Substitutions in a nanobody designed against a Steroidobacter tetratricopeptide repeat protein

The target is a tetratricopeptide repeat protein from Steroidobacter, or possibly one domain of it: MPEPVPAPVVREPTLSPASRALVNQAQIQLQSKNYPVAASSIERALRIEPGNPLLWIELGKVRQAEGNYVQAENMGRKAASMSVNAPRANSAAWSLIAESLRARGKNVQAREAELRAQGVR

The starting binder is a nanobody (VHH): QVQLQESGGGLVQAGGSLRLSCAASRSTSDFNLMNWYRQPPGMQRELVATIAIDGNTGYADSVKGRFTISRDRARNTVYLQMNSLKPEDTGVYYCNANLNDIFSVRSKRYWGQGTQVTVSS

Co-folded model of the target and the binder:
């Protein structure tokens, strides 16, 4: 009879006020399809908070919008590695991975990423 | 469910002013971006102005200096103040909102029904 595993401590990340302002700027630029400027804003936020998985997800969204699905997947995997104790952030990271894989026609891998986004291992 | 209702459109002489309103059925703090689009006769819908949750704004080049987007949080309403109107500003103006969910890869977007603005010579 295996011993019960203690529940992990859930610590969802937030954005600092400086990072939130930069993300908002990036989102405005994304709507105008200004991908280099949008990415630059997120990269500035990453220099402030390099360990925040939400910022890697936001950068991945920019890469996805410009059609750079390989980089979008890589950003998603970076975020996933940083969010093992943050189920909401981790789910968003795996959803980004899944969408990027589907865009590249890697449907089996995309389905596996979707299951991880739903919390299925 | 989100409902957006535009008002304030009408017929105005060139050089005149109008203020459009977009009343939201829920708090405007629930949206990371609220936007105004317009559809000129026979043309595709185009982005006119954006306001982010933190108050940052963005404008199409064709309206900079003449149009101002603003938000009244107490009334759950976003405004578009349109000054120095030109005949080329004629079109149906739509309110649009992006749901604020930092943990979602894809934002849900909501559209109003539109309000007609006609600028005569």
């Amino acid at each position: 009879m295996p011993e019960p595993v203690p529940a992990p401590v859930v610590r969802e990340p937030t954005l600092s006020p400086a990072s939130r302002a930069l993300v908002n700027q990036a989102q405005i630029q994304l709507q105008s399809k200004n991908y280099p400027v949008a990415a630059s804003s997120i990269e500035r936020a990453l220099r402030i908070e390099p360990g925040n998985p939400l910022l890697w997800i936001e950068l991945g969204k920019v890469r996805q919008a410009e059609g750079n699905y390989v980089q979008a997947e890589n950003m998603g995997r970076k975020a996933a590695s940083m969010s093992v104790n943050a189920p909401r952030a981790n789910s968003a990271a795996w959803s980004l991975i899944a969408e990027s894989l589907r865009a590249r026609g890697k449907n089996v891998q995309a389905r596996e990423a979707e299951l991880r986004a739903q919390g299925v291992r | 469910q989100v409902q957006l209702q535009e008002s304030g459109g009408g017929l105005v002489q060139a050089g005149g002013s109008l203020r459009l309103s977009c009343a939201a059925s829920r708090s405007t703090s629930d949206f990371n971006l609220m936007n105004w689009y317009r559809q000129p006769p026979g043309m595709q819908r185009e982005l006119v102005a954006t306001i982010a949750i933190d108050g940052n704004t963005g404008y199409a080049d064709s309206v900079k200096g003449r149009f101002t987007i603003s938000r009244d949080r107490a009334r759950n309403t976003v405004y578009l103040q349109m000054n120095s109107l030109k005949p080329e500003d004629t079109g149906v103006y739509y309110c649009n909102a992006n749901l604020n969910d930092i943990f979602s890869v894809r934002s849900k977007r909501y559209w109003g029904q539109g309000t007609q603005v006609t600028v005569s010579s």

The site is mostly helical. On one side, binder Asn32, Leu33 and Asn35 in CDR1 meet target Gln27 and Gln31, while Thr50, Ala52 and Asp54 in CDR2 meet target Asn24 and Ile28. CDR3 covers the rest: Asp101 pairs with target Arg88, Ile102 and Phe103 gather around target Leu54, Val105 rests on target Ala92, Ser95 and Leu96, and Arg106 lies against target Glu99. Numbering is sequential along each chain and follows no antibody scheme. All structures and binding outcomes here come from computation, not experiment.

Each variant is made from the best design so far, called the reference.

Introduced into the starting binder, A52G is a predicted improvement for binding. The CDR2 alanine sits against target Asn24, whereas glycine only grazes Asn24 and Ile28. Meanwhile, binder Asn32 gains a backbone hydrogen bond to Asn24, and binder Asp54 a salt bridge to target Arg20. Removing the methyl may let the neighbors settle closer. This becomes the reference.

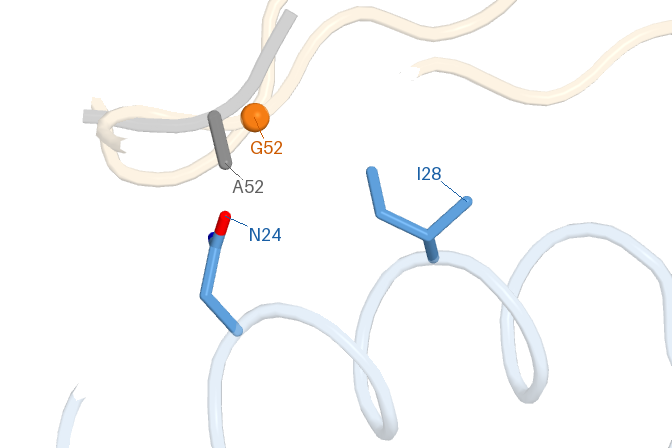
A52G beside target Asn24 and Ile28, with the old side chain in gray, the new in orange and target residues in blue. Throughout, dashed lines are the polar contacts of just the one model drawn; the description keeps to bonds found in a majority of the models.

With D101Y, modelled binding comes out far weaker than for the reference. The CDR3 aspartate only brushes target Arg88 at this stage, yet the variant cannot be placed reliably on the target. Losing a negative charge near that arginine, adding a bulky ring, or both could be responsible.

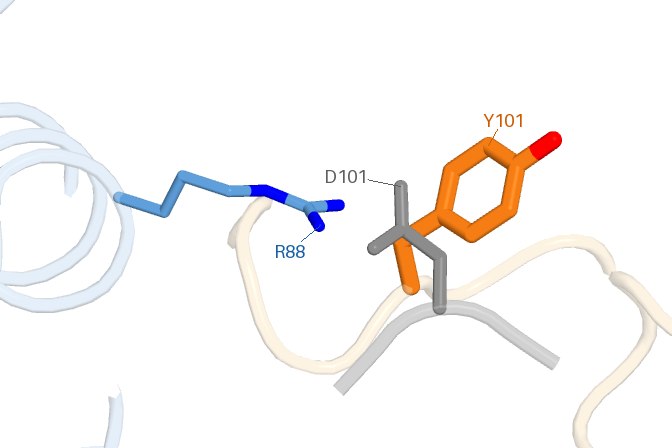
D101Y beside target Arg88.

The predicted affinity conferred by G52A and R109N trails that of the reference by a wide margin. The first restores the methyl near target Asn24, and the second shortens a CDR3 residue that just reaches target Gln31. No dependable complex emerges, and their shares of the loss are unclear.

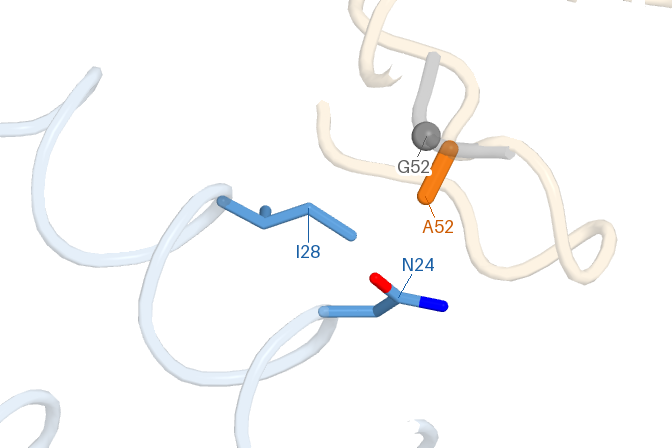
G52A with target Asn24 and Ile28.

Introduced together, G55S, N56H and R106K are a setback for predicted binding. In CDR2, Ser55 finds no lasting partner, while His56 trades several light contacts for packing and a hydrogen bond with target Gln25. In CDR3, Lys106 still lies against target Glu99 but lacks arginine's salt bridge, which suggests that positive charge alone may not be enough there.

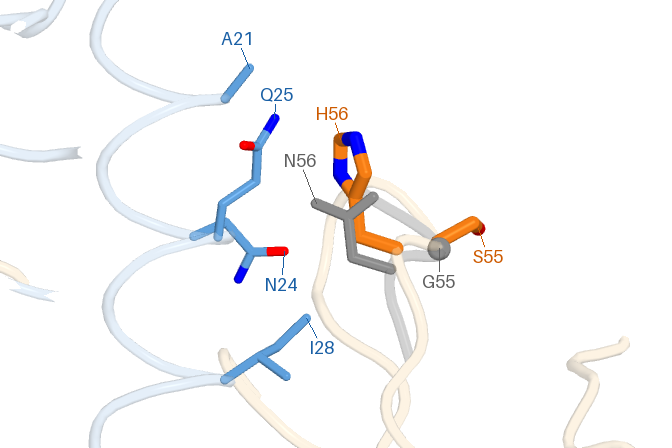
N56H and G55S with target Ala21, Asn24, Gln25 and Ile28.

With N35L, N56Y and F103K, computed binding comes out far weaker than for the reference, and the binder's placement is uncertain. Both asparagines touch the target only lightly, but Phe103 nestles among target Glu12, Leu54, Arg88 and Ala89. Replacing that ring with a positive charge near Arg88 is a plausible cause, though it is not tested alone.

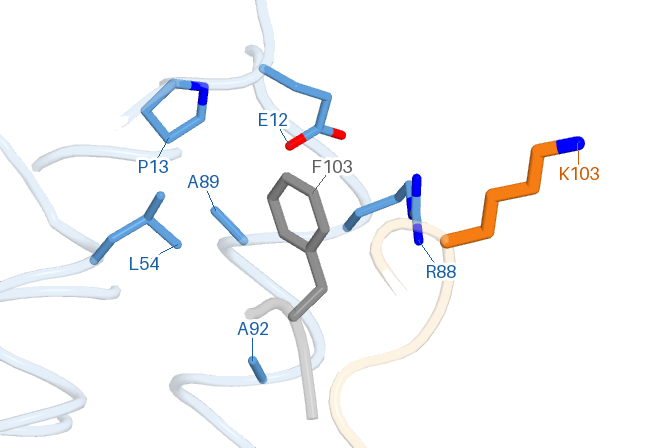
F103K, laid onto the earlier design's pose, with target Glu12, Pro13, Leu54, Arg88, Ala89 and Ala92.

The expected affinity with V105Q falls far below that of the reference. This CDR3 valine fits against target Lys61, Ala92, Ser95 and Leu96, and the glutamine variant has no trustworthy bound structure. The patch probably suits a compact nonpolar group, since a longer amide needs both room and hydrogen bond partners.

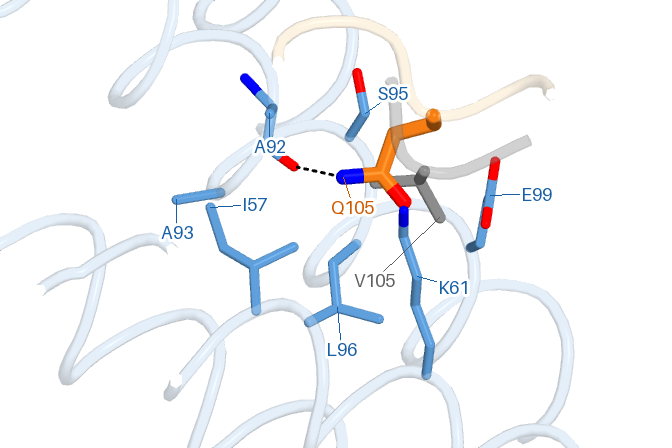
V105Q among target Ile57, Lys61, Ala92, Ala93, Ser95, Leu96 and Glu99.

Made together, T57W, F103L and V105Q are a large setback for predicted binding. Again the complex is unresolved. V105Q is already damaging alone, so little can be learned about shrinking Phe103 or about putting tryptophan where CDR2 skims target Ile28.

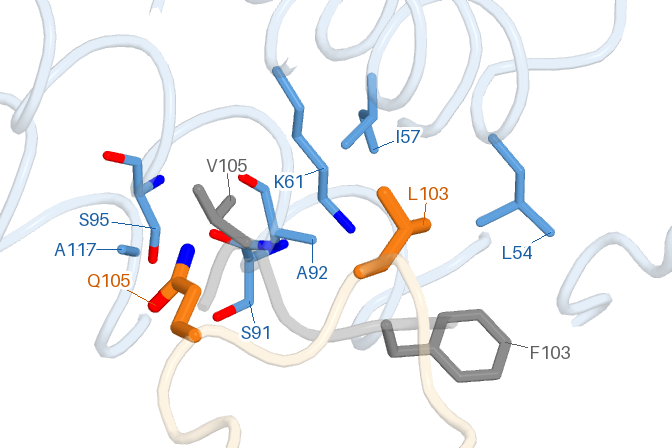
V105Q and F103L, laid onto the earlier design's pose, with target Leu54, Ile57, Lys61, Ser91, Ala92, Ser95 and Ala117.

With I102Y and S104R, modelled binding comes out stronger than for the reference. In CDR3, Ile102 leans on target Leu54, whereas tyrosine spreads over target Leu15, Arg20 and Val23 and hydrogen bonds to Asn24. Binder Ile53 also gains packing against Asn24. Arg104 simply keeps serine's backbone hydrogen bond to target Lys61. A broad ring with a polar tip seems suited to this mixed surface, although neither substitution is isolated. Both carry forward.

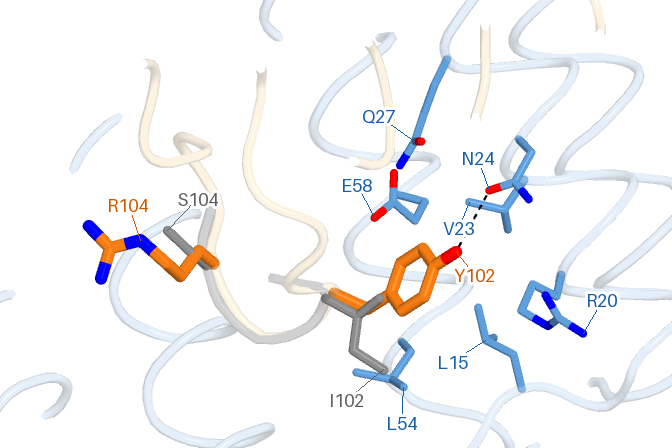
I102Y and S104R with target Leu15, Arg20, Val23, Asn24, Gln27, Leu54 and Glu58.

The predicted affinity conferred by N56Y, R104D and V105I lags far behind that of the new reference. There is no reliable structure to inspect. Isoleucine may overfill valine's spot by target Leu96, aspartate reverses a CDR3 charge, and tyrosine adds bulk near target Gln25 and Ile28. Any of these could matter.

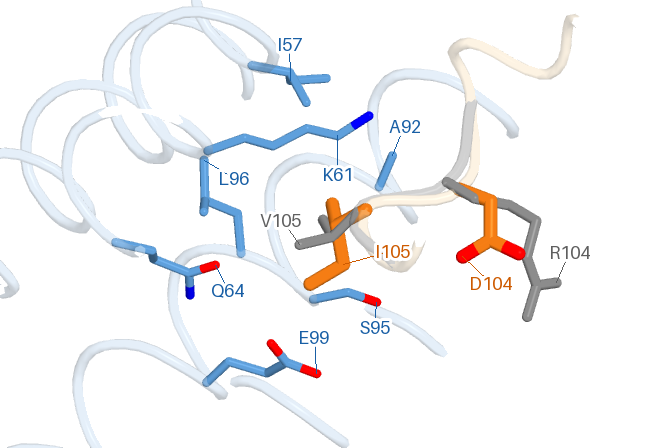
V105I and R104D with target Ile57, Lys61, Gln64, Ala92, Ser95, Leu96 and Glu99.

Introduced into CDR1, N32L and L33T are a major setback for computed binding. In the reference, Asn32 hydrogen bonds to target Gln27, and Leu33 covers target Gln27, Ile28 and Gln31. The variant finds no convincing position, perhaps because it gives up an amide and a broad nonpolar contact at once.

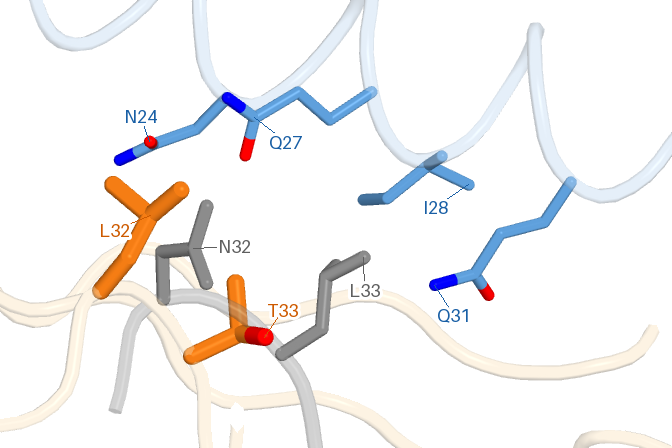
L33T and N32L with target Asn24, Gln27, Ile28 and Gln31.

With F103Y and R106Q, predicted binding comes out weaker than for the reference. Tyr103 keeps most of the ring's packing and hydrogen bonds to the backbone of target Pro13. Gln106 hydrogen bonds to target Glu99 but cannot form a salt bridge, and binder Ile53 loses its packing on target Asn24. The new hydrogen bonds apparently do not cover the losses.

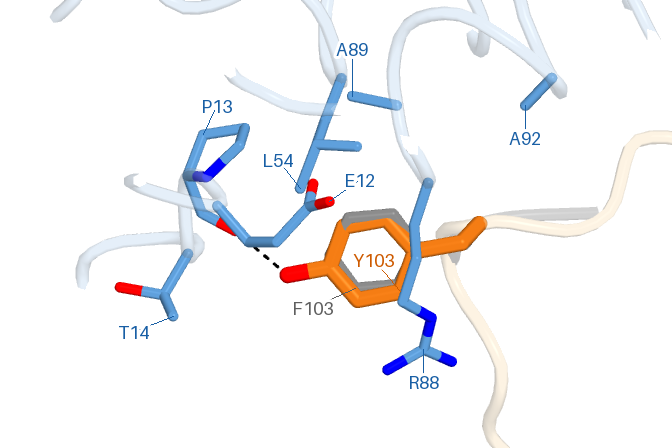
F103Y among target Glu12, Pro13, Thr14, Leu54, Arg88, Ala89 and Ala92.

The modelled affinity conferred by R106F falls far short of the reference's. Arginine offers target Glu99 both packing and an opposite charge, and with phenylalanine the binder cannot be positioned with any certainty. As a lone substitution, this is good evidence that the acidic partner favors arginine over a nonpolar ring.

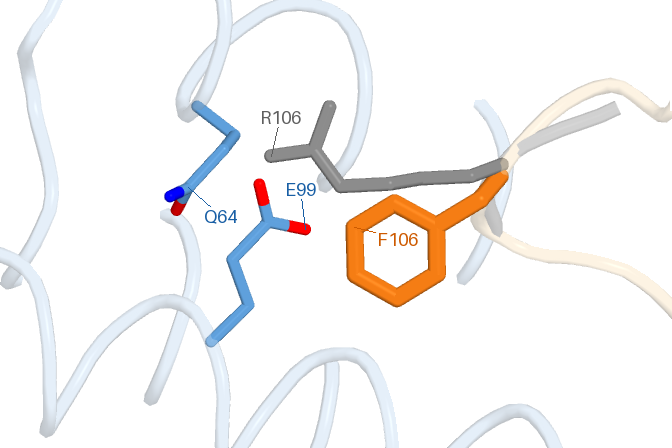
R106F beside target Gln64 and Glu99.

Introduced into CDR3, Y102F, F103S and R104S are a large setback for predicted binding. The first removes the hydroxyl available to bond with target Asn24, the second strips away the ring lying against target Leu54 and Arg88, and the third restores the starting serine. No credible bound arrangement remains. Lost aromatic packing is a reasonable suspect, but the effects cannot be separated.

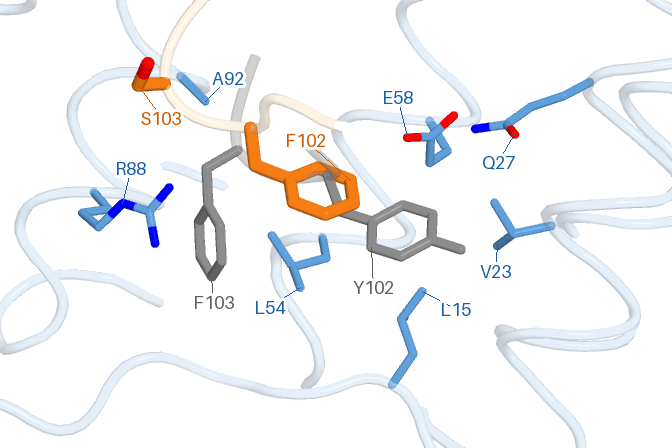
Y102F and F103S, laid onto the earlier design's pose, with target Leu15, Val23, Gln27, Leu54, Glu58, Arg88 and Ala92.

With N56G and R106M, expected binding comes out weaker than for the reference. Gly56 retains only a faint contact with target Ile28, where asparagine has little to lose. Methionine is long and flexible but uncharged, and hardly reaches target Glu99. The missing salt bridge is again a likely contributor.

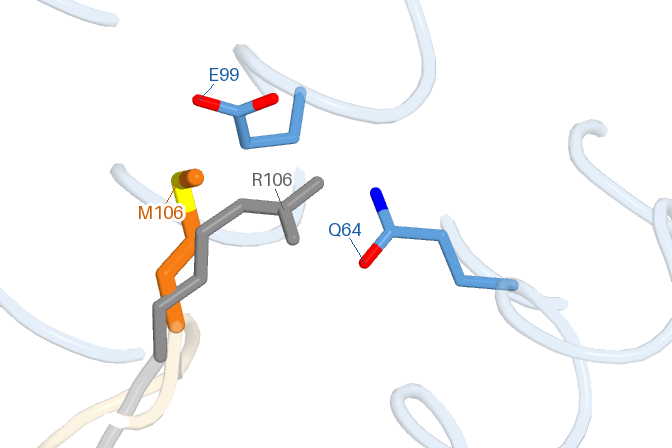
R106M beside target Gln64 and Glu99.

The computed affinity conferred by S29D exceeds that of the reference. Neither serine nor aspartate at this CDR1 position makes a persistent contact with the target, so the contacts do not explain the gain. Asp29 joins the reference.

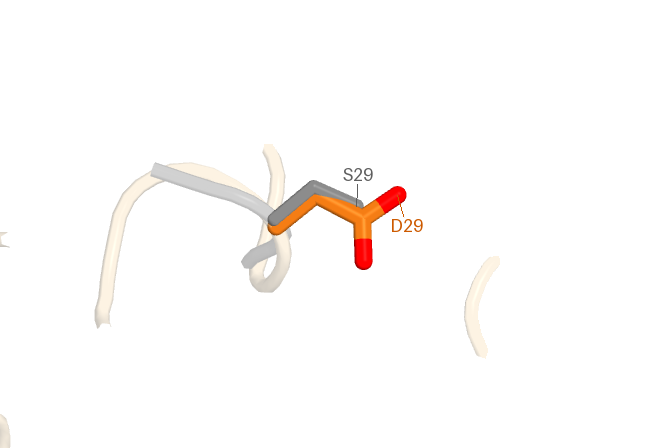
S29D, with no target residue close enough to draw.

Introduced as a pair, F103M and R109N are a severe setback for predicted binding. Methionine keeps most of phenylalanine's partners but loses target Ala89, and Asn109 no longer reaches target Gln31. Elsewhere, binder Asn32 loses its hydrogen bond to target Gln27, Val105 leaves target Lys61, and Tyr102 shifts from target Leu54 toward Val23. Binder Asp54 gains a hydrogen bond to the backbone of target Ala21, but the overall fit seems to suffer.

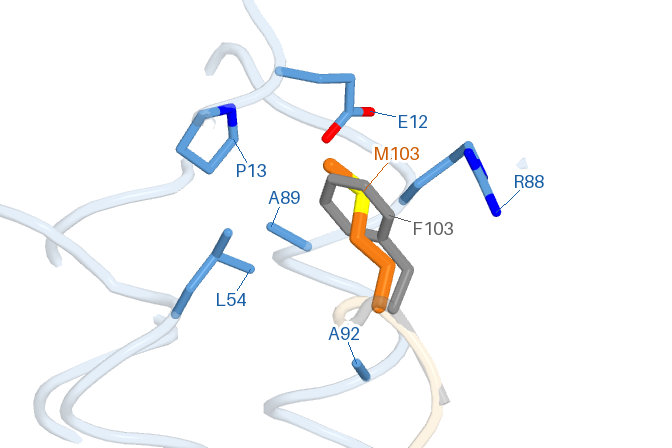
F103M among target Glu12, Pro13, Leu54, Arg88, Ala89 and Ala92.

With G58Y, N98Q and S107P, predicted binding comes out stronger than for the reference. Gly58 in CDR2 scarcely meets target Ile28, whereas tyrosine lies against both Ile28 and Ser32. In CDR3, Gln98 gives up a light contact with target Gln31, and Pro107 brushes target Lys61. Binder Tyr102 gains packing on target Val23, while Arg104 loses its backbone bond to Lys61. The ring may cover unused surface and the proline may stiffen the loop, but the credit belongs to the set. All three are kept.

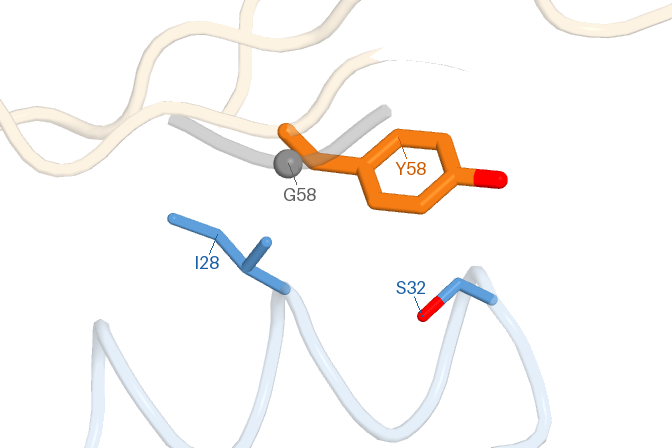
G58Y beside target Ile28 and Ser32.

The modelled affinity conferred by T50I, F103R and R109K trails that of the reference. Binder Thr50 and Arg109 both hydrogen bond to target Gln31. Ile50 instead packs against target Ile28 and Gln31, and Lys109 only grazes Gln31. Arg103 retains just one of phenylalanine's partners, target Arg88, bringing like charges together. Binder Tyr37 gains a hydrogen bond to Gln31, but binder Asn35 loses its own, and Asn32 loses its backbone bond to target Asn24. Repulsion and lost hydrogen bonds could both contribute.

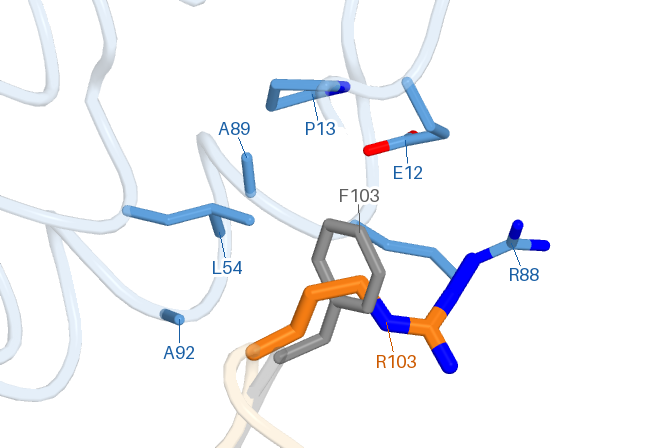
F103R among target Glu12, Pro13, Leu54, Arg88, Ala89 and Ala92.

The best design overall carries S29D, A52G, G58Y, N98Q, I102Y, S104R and S107P. It is predicted to bind far better than the starting nanobody, with a confidently modelled interface. Its sequence is: QVQLQESGGGLVQAGGSLRLSCAASRSTDDFNLMNWYRQPPGMQRELVATIGIDGNTYYADSVKGRFTISRDRARNTVYLQMNSLKPEDTGVYYCNAQLNDYFRVRPKRYWGQGTQVTVSS

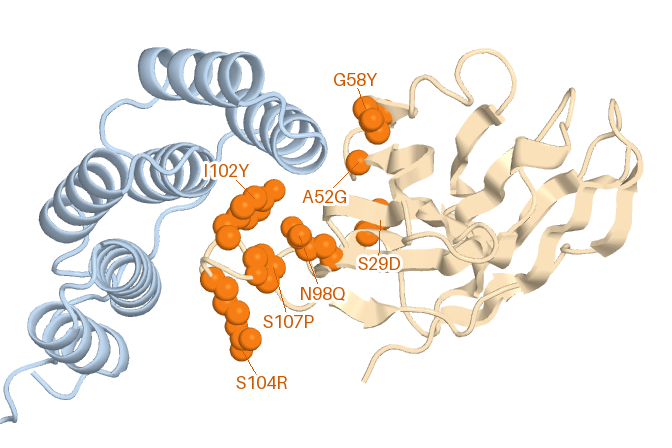
The final complex, with the target in pale blue, the binder in pale orange and the side chains that differ from the start as orange spheres.

Against this target, the predictions favor a CDR3 with two aromatic residues and a small nonpolar one, flanked by matching charges. Binder Tyr102 covers target Leu15, Val23 and Leu54, Phe103 sits among target Glu12, Pro13, Leu54, Arg88 and Ala89, and Val105 fits against target Lys61, Ser95 and Leu96. Binder Asp101 pairs with target Arg88, while Arg106 pairs with target Glu99 and hydrogen bonds to Gln64.

Along the target helix from Asn24 to Ser32, they favor glycine at binder position 52, packing from Leu33, Ile53 and Tyr58, and polar partners for the target's amides: binder Asn32 for Asn24 and Gln27, and binder Asn35, Thr50 and Arg109 for Gln31.

The clearest things to avoid, each tested alone, are tyrosine at binder position 101, glutamine at 105 and phenylalanine at 106. Every variant that replaces Phe103 or Arg106 has weaker predicted binding, and although nearly all carry other substitutions too, the predictions favor keeping both.